Designing a minibinder for an Acetobacter DUF4142 protein

Let us begin with the surface the binder covered: a helical patch on a DUF4142 domain-containing protein from Acetobacter, where a tryptophan lay among several arginines and a lysine. Every structure and effect described here was predicted, and none was measured.

The target sequence was: MSFVFRHRVRVFSPLLLVLSGLGGCAYVTPEQPRAPALPVLAKPPPFTAADAEFVQTLNTMDLAQIALAKSATTQAGRSDIALLGATIAKDLGAVQARLAKVATAHTLSLTDKPAPAEQKRIAWVQSAHGAVFDRRYIRYFASAYARIKPALARQVATGTDPTVVAIARDVQTRLADYQAAMR

The starting binder, 94 residues long, was: SGAYNTVKTAYELFRDESRDREALAELRVVYRAAAAMDERRRRGEFEGREEERREREEVYEILYAFLAQYGDRIQREHPDIFEMLADAYDELRR

The two are predicted to dock like this:
């Protein structure tokens, strides 16, 4: 139950097209017809501080998940957990590559290690094999997913960089699918 | 020794991530008891299996009392840390 928000805030404020016409006749104005409402933005800012914070947060979660997913391939007791681990490692490896491209494009430095707290959690799971590993891995995943879920939701709802929003949506879907597969 | 490493991990994570100062102070008591037992075991300071069993039982009782008082709150606010402490508890029983 660690600070999971179940409410999403979506703010939507589209400008409506304003039409102004003169009533009743085929009339050519000496000036231009009234302009339609313009799109609000020609383009968003390329990358905000919030985008950078999200990319760095997701990178550290991603590294942790990849490390444990690789461990699952050899340490899991259940063959379906080992197979899911191979899938997660491949999928989140691809996500990590996308994060690295975004970071390079914006001269953003990414750590190559999980946060120290996550390193401790990883080591604790990795100290087990078989059924004990499976239980610890499944519970680690559920906890980590719960912790990142609000940040994913915020980025999807309010993010301005379309590449980062697309990554957040993809990860949101992937983590939900993995959670459903871990029974 | 597996129980000690698990208690140590749980304590360090709780210290770093929780604002519950009362529970932290009491978890530190559990951690110190587990650490003292592990130190004696590593140094070969137990006079026999009976003494070692008694000290494990003392650490188990301190952890049980902690979980009885704080377990529900920790389970709600830090479910992964709770699971670590439950695993250590089960290991100390056996």
């Amino acid at each position: 139950m660690s600070f999971v928000f179940r409410h999403r805030v979506r703010v939507f404020s589209p400008l409506l097209l304003v039409l102004s016409g003169l009533g009743g006749c085929a009339y050519v104005t000496p000036e231009q017809p009234r302009a339609p409402a313009l799109p609000v933005l020609a383009k968003p800012p390329p990358f905000t501080a919030a985008d950078a914070e999200f990319v760095q947060t997701l990178n550290t979660m991603d590294l942790a998940q990849i490390a444990l997913a690789k461990s699952a391939t050899t340490q899991a007791g259940r063959s379906d957990i080992a197979l899911l681990g191979a899938t997660i490692a491949k999928d989140l490896g691809a996500v990590q590559a996308r994060l690295a491209k975004v970071a390079t494009a914006h001269t953003l430095s990414l750590t190559d290690k999980p946060a120290p707290a996550e390193q401790k959690r990883i080591a604790w799971v990795q100290s087990a094999h078989g059924a004990v590993f499976d239980r610890r891995y499944i519970r680690y995943f559920a906890s980590a997913y719960a912790r990142i879920k609000p940040a994913l939701a915020r980025q999807v709802a309010t993010g301005t960089d379309p590449t980062v929003v697309a990554i957040a949506r993809d990860v949101q879907t992937r983590l939900a699918d993995y959670q459903a597969a871990m029974r | 020794s597996g129980a000690y490493n698990t208690v140590k991990t749980a304590y360090e994570l709780f210290r770093d991530e929780s604002r519950d100062r009362e529970a932290l102070a009491e978890l530190r008591v559990v951690y110190r008891a587990a650490a003292a037992m592990d130190e004696r075991r590593r140094r070969g300071e137990f006079e026999g299996r009976e003494e070692e069993r008694r000290e494990r039982e003392e650490v188990y009782e301190i952890l049980y009392a902690f979980l009885a008082q704080y377990g529900d709150r920790i389970q709600r606010e830090h479910p992964d840390i709770f699971e670590m402490l439950a695993d250590a508890y089960d290991e100390l029983r056996r």

The binder met this patch with two helices, using Thr6, Thr9, Glu12, Leu13 and Glu17 from helix 1 and Asp80, Glu83, Met84 and Asp87 from helix 4. Each candidate was built on, and compared with, the best design so far, which we will call the reference.

1. With M84L, in helix 4, predicted binding was far weaker. The binder's Met84 had rested against target Trp124, and the leucine version could not be placed reliably on the target. Leucine is also hydrophobic, so methionine's flexible, unbranched shape may have mattered.

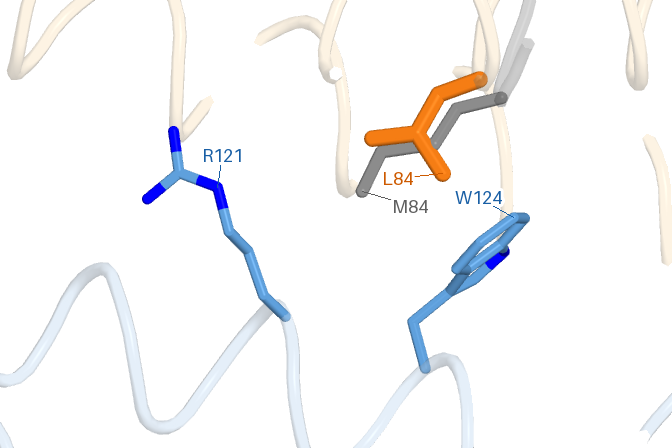
M84L is shown with the old side chain in gray, the new one in orange, and target Arg121 and Trp124 in blue. Each close-up shows one of several predicted models, with close polar atoms joined by dashes; the text follows the consensus of the predictions, so the two can differ.

2. The helix 1 substitution L13Y ranked far worse. Leucine had nestled against target Ala117, Lys120 and Arg121, whereas tyrosine left the binding arrangement uncertain. Its ring was perhaps too bulky for that spot.

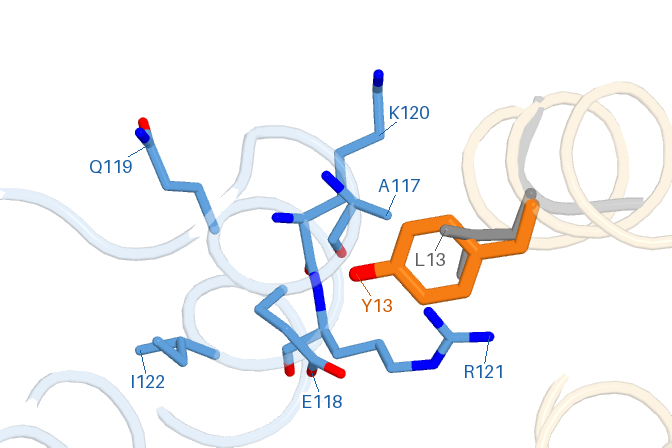
L13Y is overlaid on the reference pose, beside target residues Ala117 through Ile122.

3. When R76I was paired with M84W, the modelled interface deteriorated sharply. No dependable complex emerged. Binder Arg76, in helix 3, had made no lasting target contact, so suspicion fell on replacing the methionine beside target Trp124, though neither substitution was tested alone.

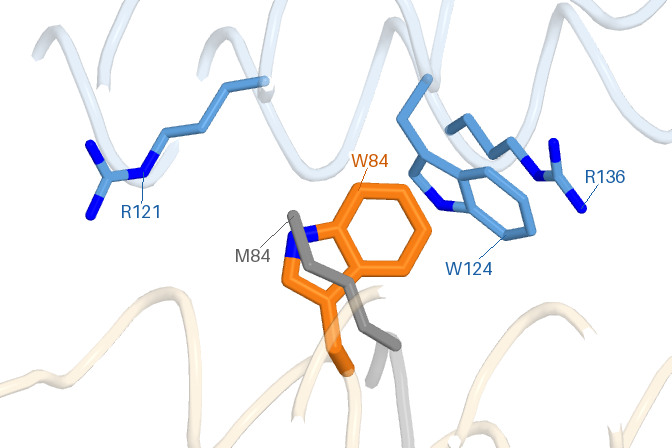
M84W appears with target Arg121, Trp124 and Arg136.

4. Together, L13F and R76P were predicted to be very harmful. The binder found no convincing position. Phenylalanine may have crowded leucine's place by target Ala117, Lys120 and Arg121, or proline may have disturbed helix 3.

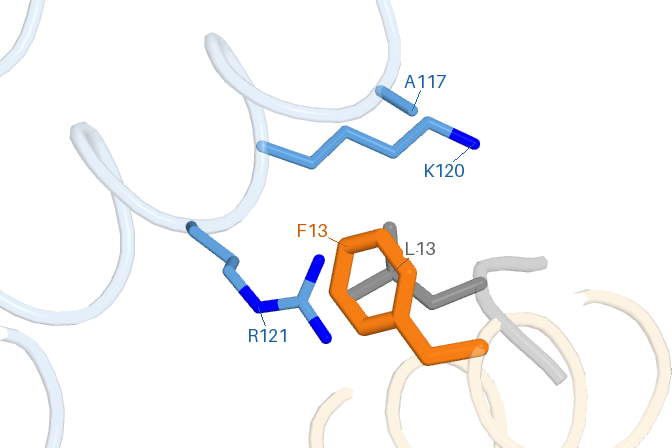
L13F appears with target Ala117, Lys120 and Arg121.

5. A candidate combining P79L and M84L ranked far worse. Its placement was unreliable. Binder Pro79, in helix 4, had lacked a steady partner on the target, and replacing it did not rescue the leucine at position 84.

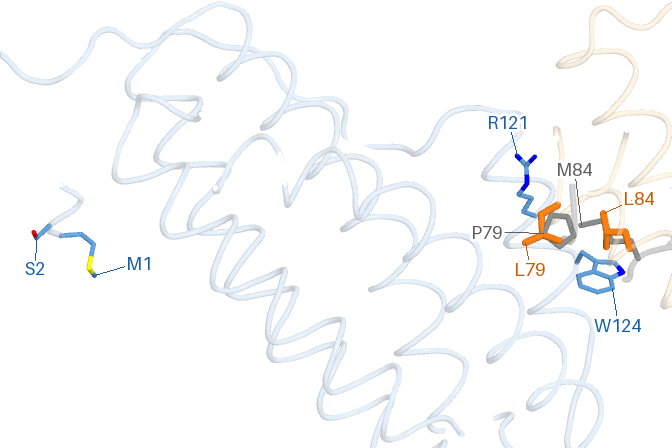
M84L and P79L are drawn with target Met1, Ser2, Arg121 and Trp124.

6. The modelled interaction got much weaker with E17K and P79E. Binder Glu17 had formed a salt bridge with target Arg121, and no trustworthy pose remained. Lysine would plausibly repel that arginine, although P79E may also have contributed.

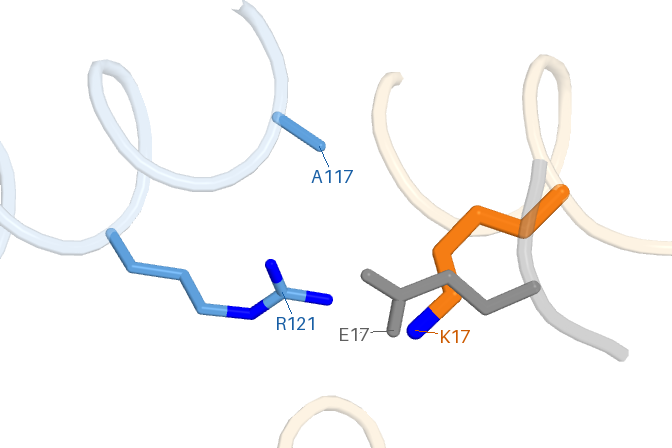
E17K is shown beside target Ala117 and Arg121.

7. E83D, which shortened an acidic side chain in helix 4, ranked better and became the reference. Glutamate had both leaned on target Arg139 and formed a salt bridge with it. Aspartate kept only the packing, and the binder shifted. The shift may have helped, since a lost salt bridge hardly explained the gain.

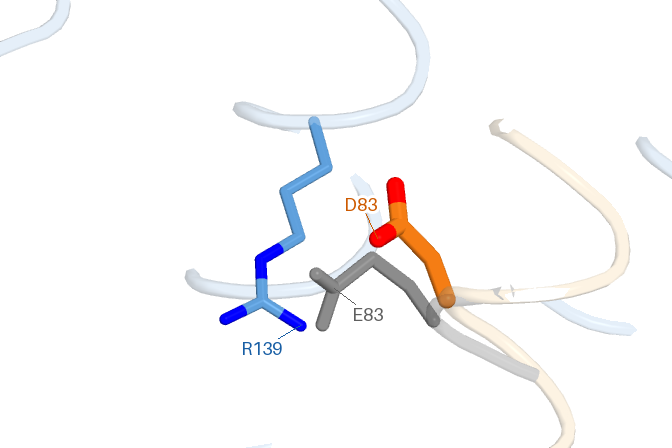
E83D is shown beside target Arg139.

8. R19G, in a binder loop, was predicted to be helpful and was carried forward. Neither residue touched the target consistently, but binder Glu12 gained packing against target Lys120. Glycine's backbone freedom perhaps let the neighbouring helix settle differently.

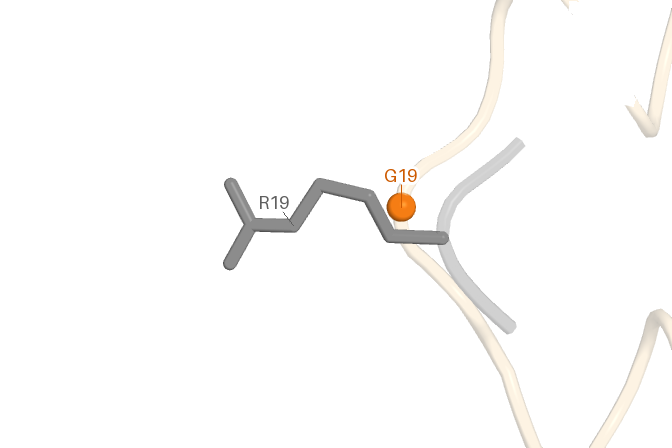
R19G is shown with no target residue near enough to draw.

9. Predicted binding became far weaker with E17Q. The salt bridge to target Arg121 gave way to a hydrogen bond. Because glutamine is nearly the same size as glutamate but neutral, this pointed to the importance of the negative charge.

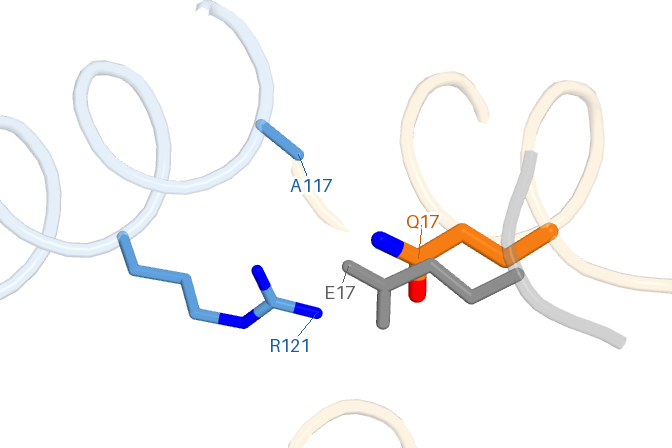
E17Q appears with target Ala117 and Arg121.

10. T9V, in helix 1, was predicted to be harmless, ranking about level with the reference, which was retained. Threonine had lain against target Lys120 and Trp124, while valine only grazed them. Apparently neither the hydroxyl nor snug packing was essential here.

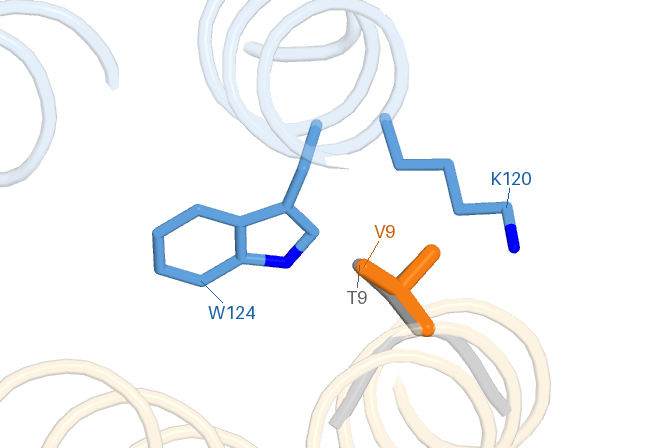
T9V appears with target Lys120 and Trp124.

11. With E12P and L13E, the modelled interface deteriorated severely. Both original residues had packed against target Lys120, and leucine against Ala117 and Arg121 too, but now no clear binding mode emerged. Proline could have distorted helix 1, and glutamate could have been a poor replacement for a hydrophobic contact, even near positive charges.

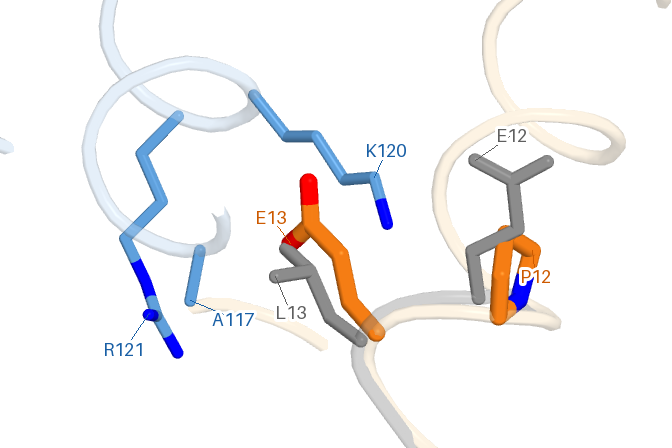
E12P and L13E are overlaid on the reference pose, with target Ala117, Lys120 and Arg121.

12. At the same positions, E12Q with L13V ranked worse. Glutamine still rested on target Lys120, but valine reached only Arg121 of leucine's three partners. The binder shifted: its Asp80 lost a salt bridge to target Arg147, and its Glu17 settled against target Ala117, close to the like-charged Glu118. Valine's shorter reach was a plausible cause, though it was not tested separately.

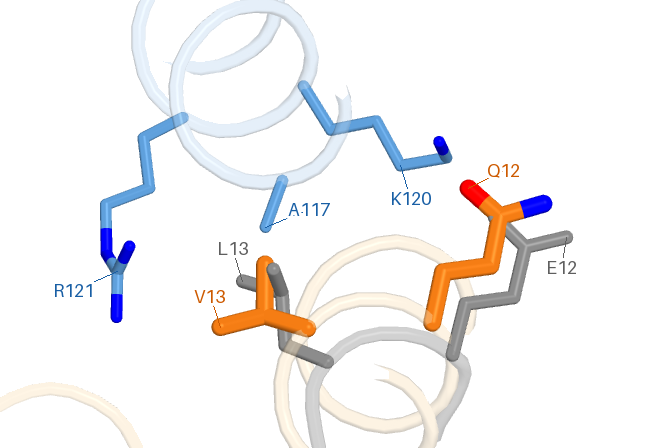
E12Q and L13V are drawn with target Ala117, Lys120 and Arg121.

13. The modelled interaction got stronger with T6D and A65R, and both entered the reference. Aspartate lost threonine's packing against target Trp124, but still hydrogen-bonded to it and added a salt bridge to target Arg136. Meanwhile, binder Asp83 took over from Asp87 in pairing with target Arg139. Position 65, in helix 3, made no steady target contact before or after, so T6D seemed the likelier contributor, without proof.

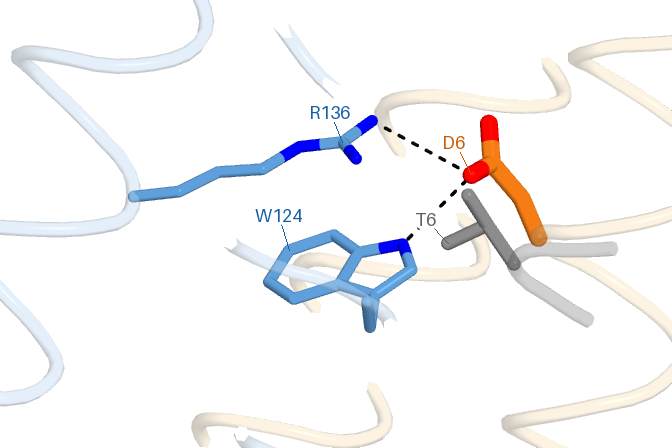
T6D is shown beside target Trp124 and Arg136.

14. D87N, in helix 4, made predicted binding much weaker. Aspartate had touched target Trp124 and formed salt bridges with both Arg135 and Arg136, whereas asparagine merely brushed Arg136. As at binder position 17, a neutral amide apparently could not stand in for the acid.

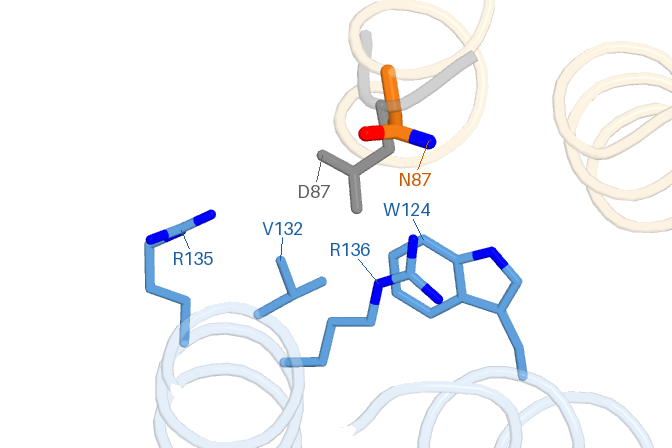
D87N appears with target Trp124, Val132, Arg135 and Arg136.

15. The helix 1 pair N5S and E17Y ranked far worse. Serine dropped asparagine's hydrogen bond to target Ser127. Tyrosine traded the salt bridge with target Arg121 for packing and a backbone hydrogen bond at Ala117. As the binder moved, its Asp80 packed against target Arg121, its Asp16 lost a salt bridge to target Lys120, and its Arg15 drew away from that lysine's like charge. The result fitted a need for an acid at position 17, though N5S may have shared the blame.

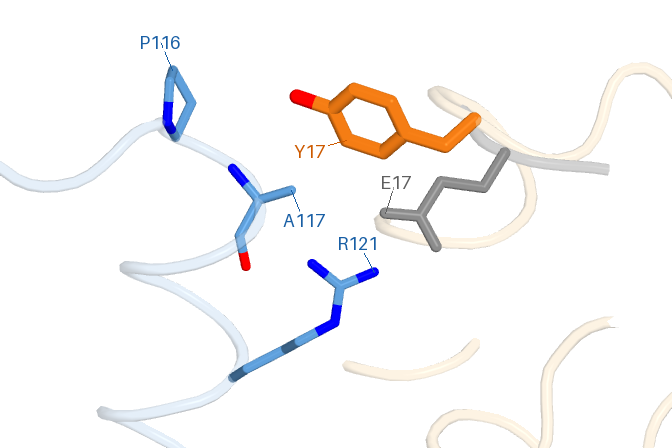
E17Y appears with target Pro116, Ala117 and Arg121.

The best design overall was therefore candidate 13, which carried T6D, R19G, A65R and E83D. It ranked far better than the start, and its interface was predicted with confidence.

Its sequence was: SGAYNDVKTAYELFRDESGDREALAELRVVYRAAAAMDERRRRGEFEGREEERREREEVYEILYRFLAQYGDRIQREHPDIFDMLADAYDELRR

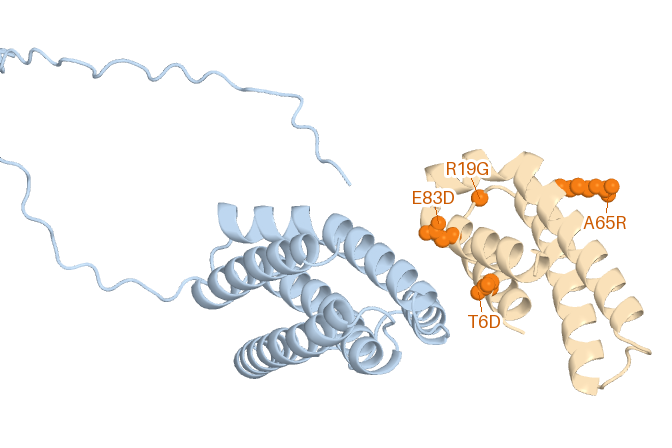
The whole final complex is shown with the target in pale blue, the binder in pale orange, and the side chains that differ from the start as orange spheres.

So what did this target want from a binder? The predictions favored acidic side chains around two well-fitted hydrophobic ones: binder Leu13 against target Ala117, Lys120 and Arg121, and binder Met84 against target Trp124. The case for negative charge was clearest at binder Glu17, facing Arg121, and Asp87, facing Arg135 and Arg136. Aspartate was preferred to glutamate at position 83, opposite Arg139. Further salt bridges in the final model joined binder Asp6 and Glu91 to target Arg136, Glu12 and Asp16 to target Lys120, and Asp80 to target Arg121, although their individual worth was not established.

The predictions also favored glycine at loop position 19 and tolerated valine at position 9. They argued against neutralizing positions 17 or 87 and against leucine at 84 or tyrosine at 13. Less directly, through paired substitutions, they discouraged tryptophan at 84, smaller or acidic residues at 13, and new prolines within helices.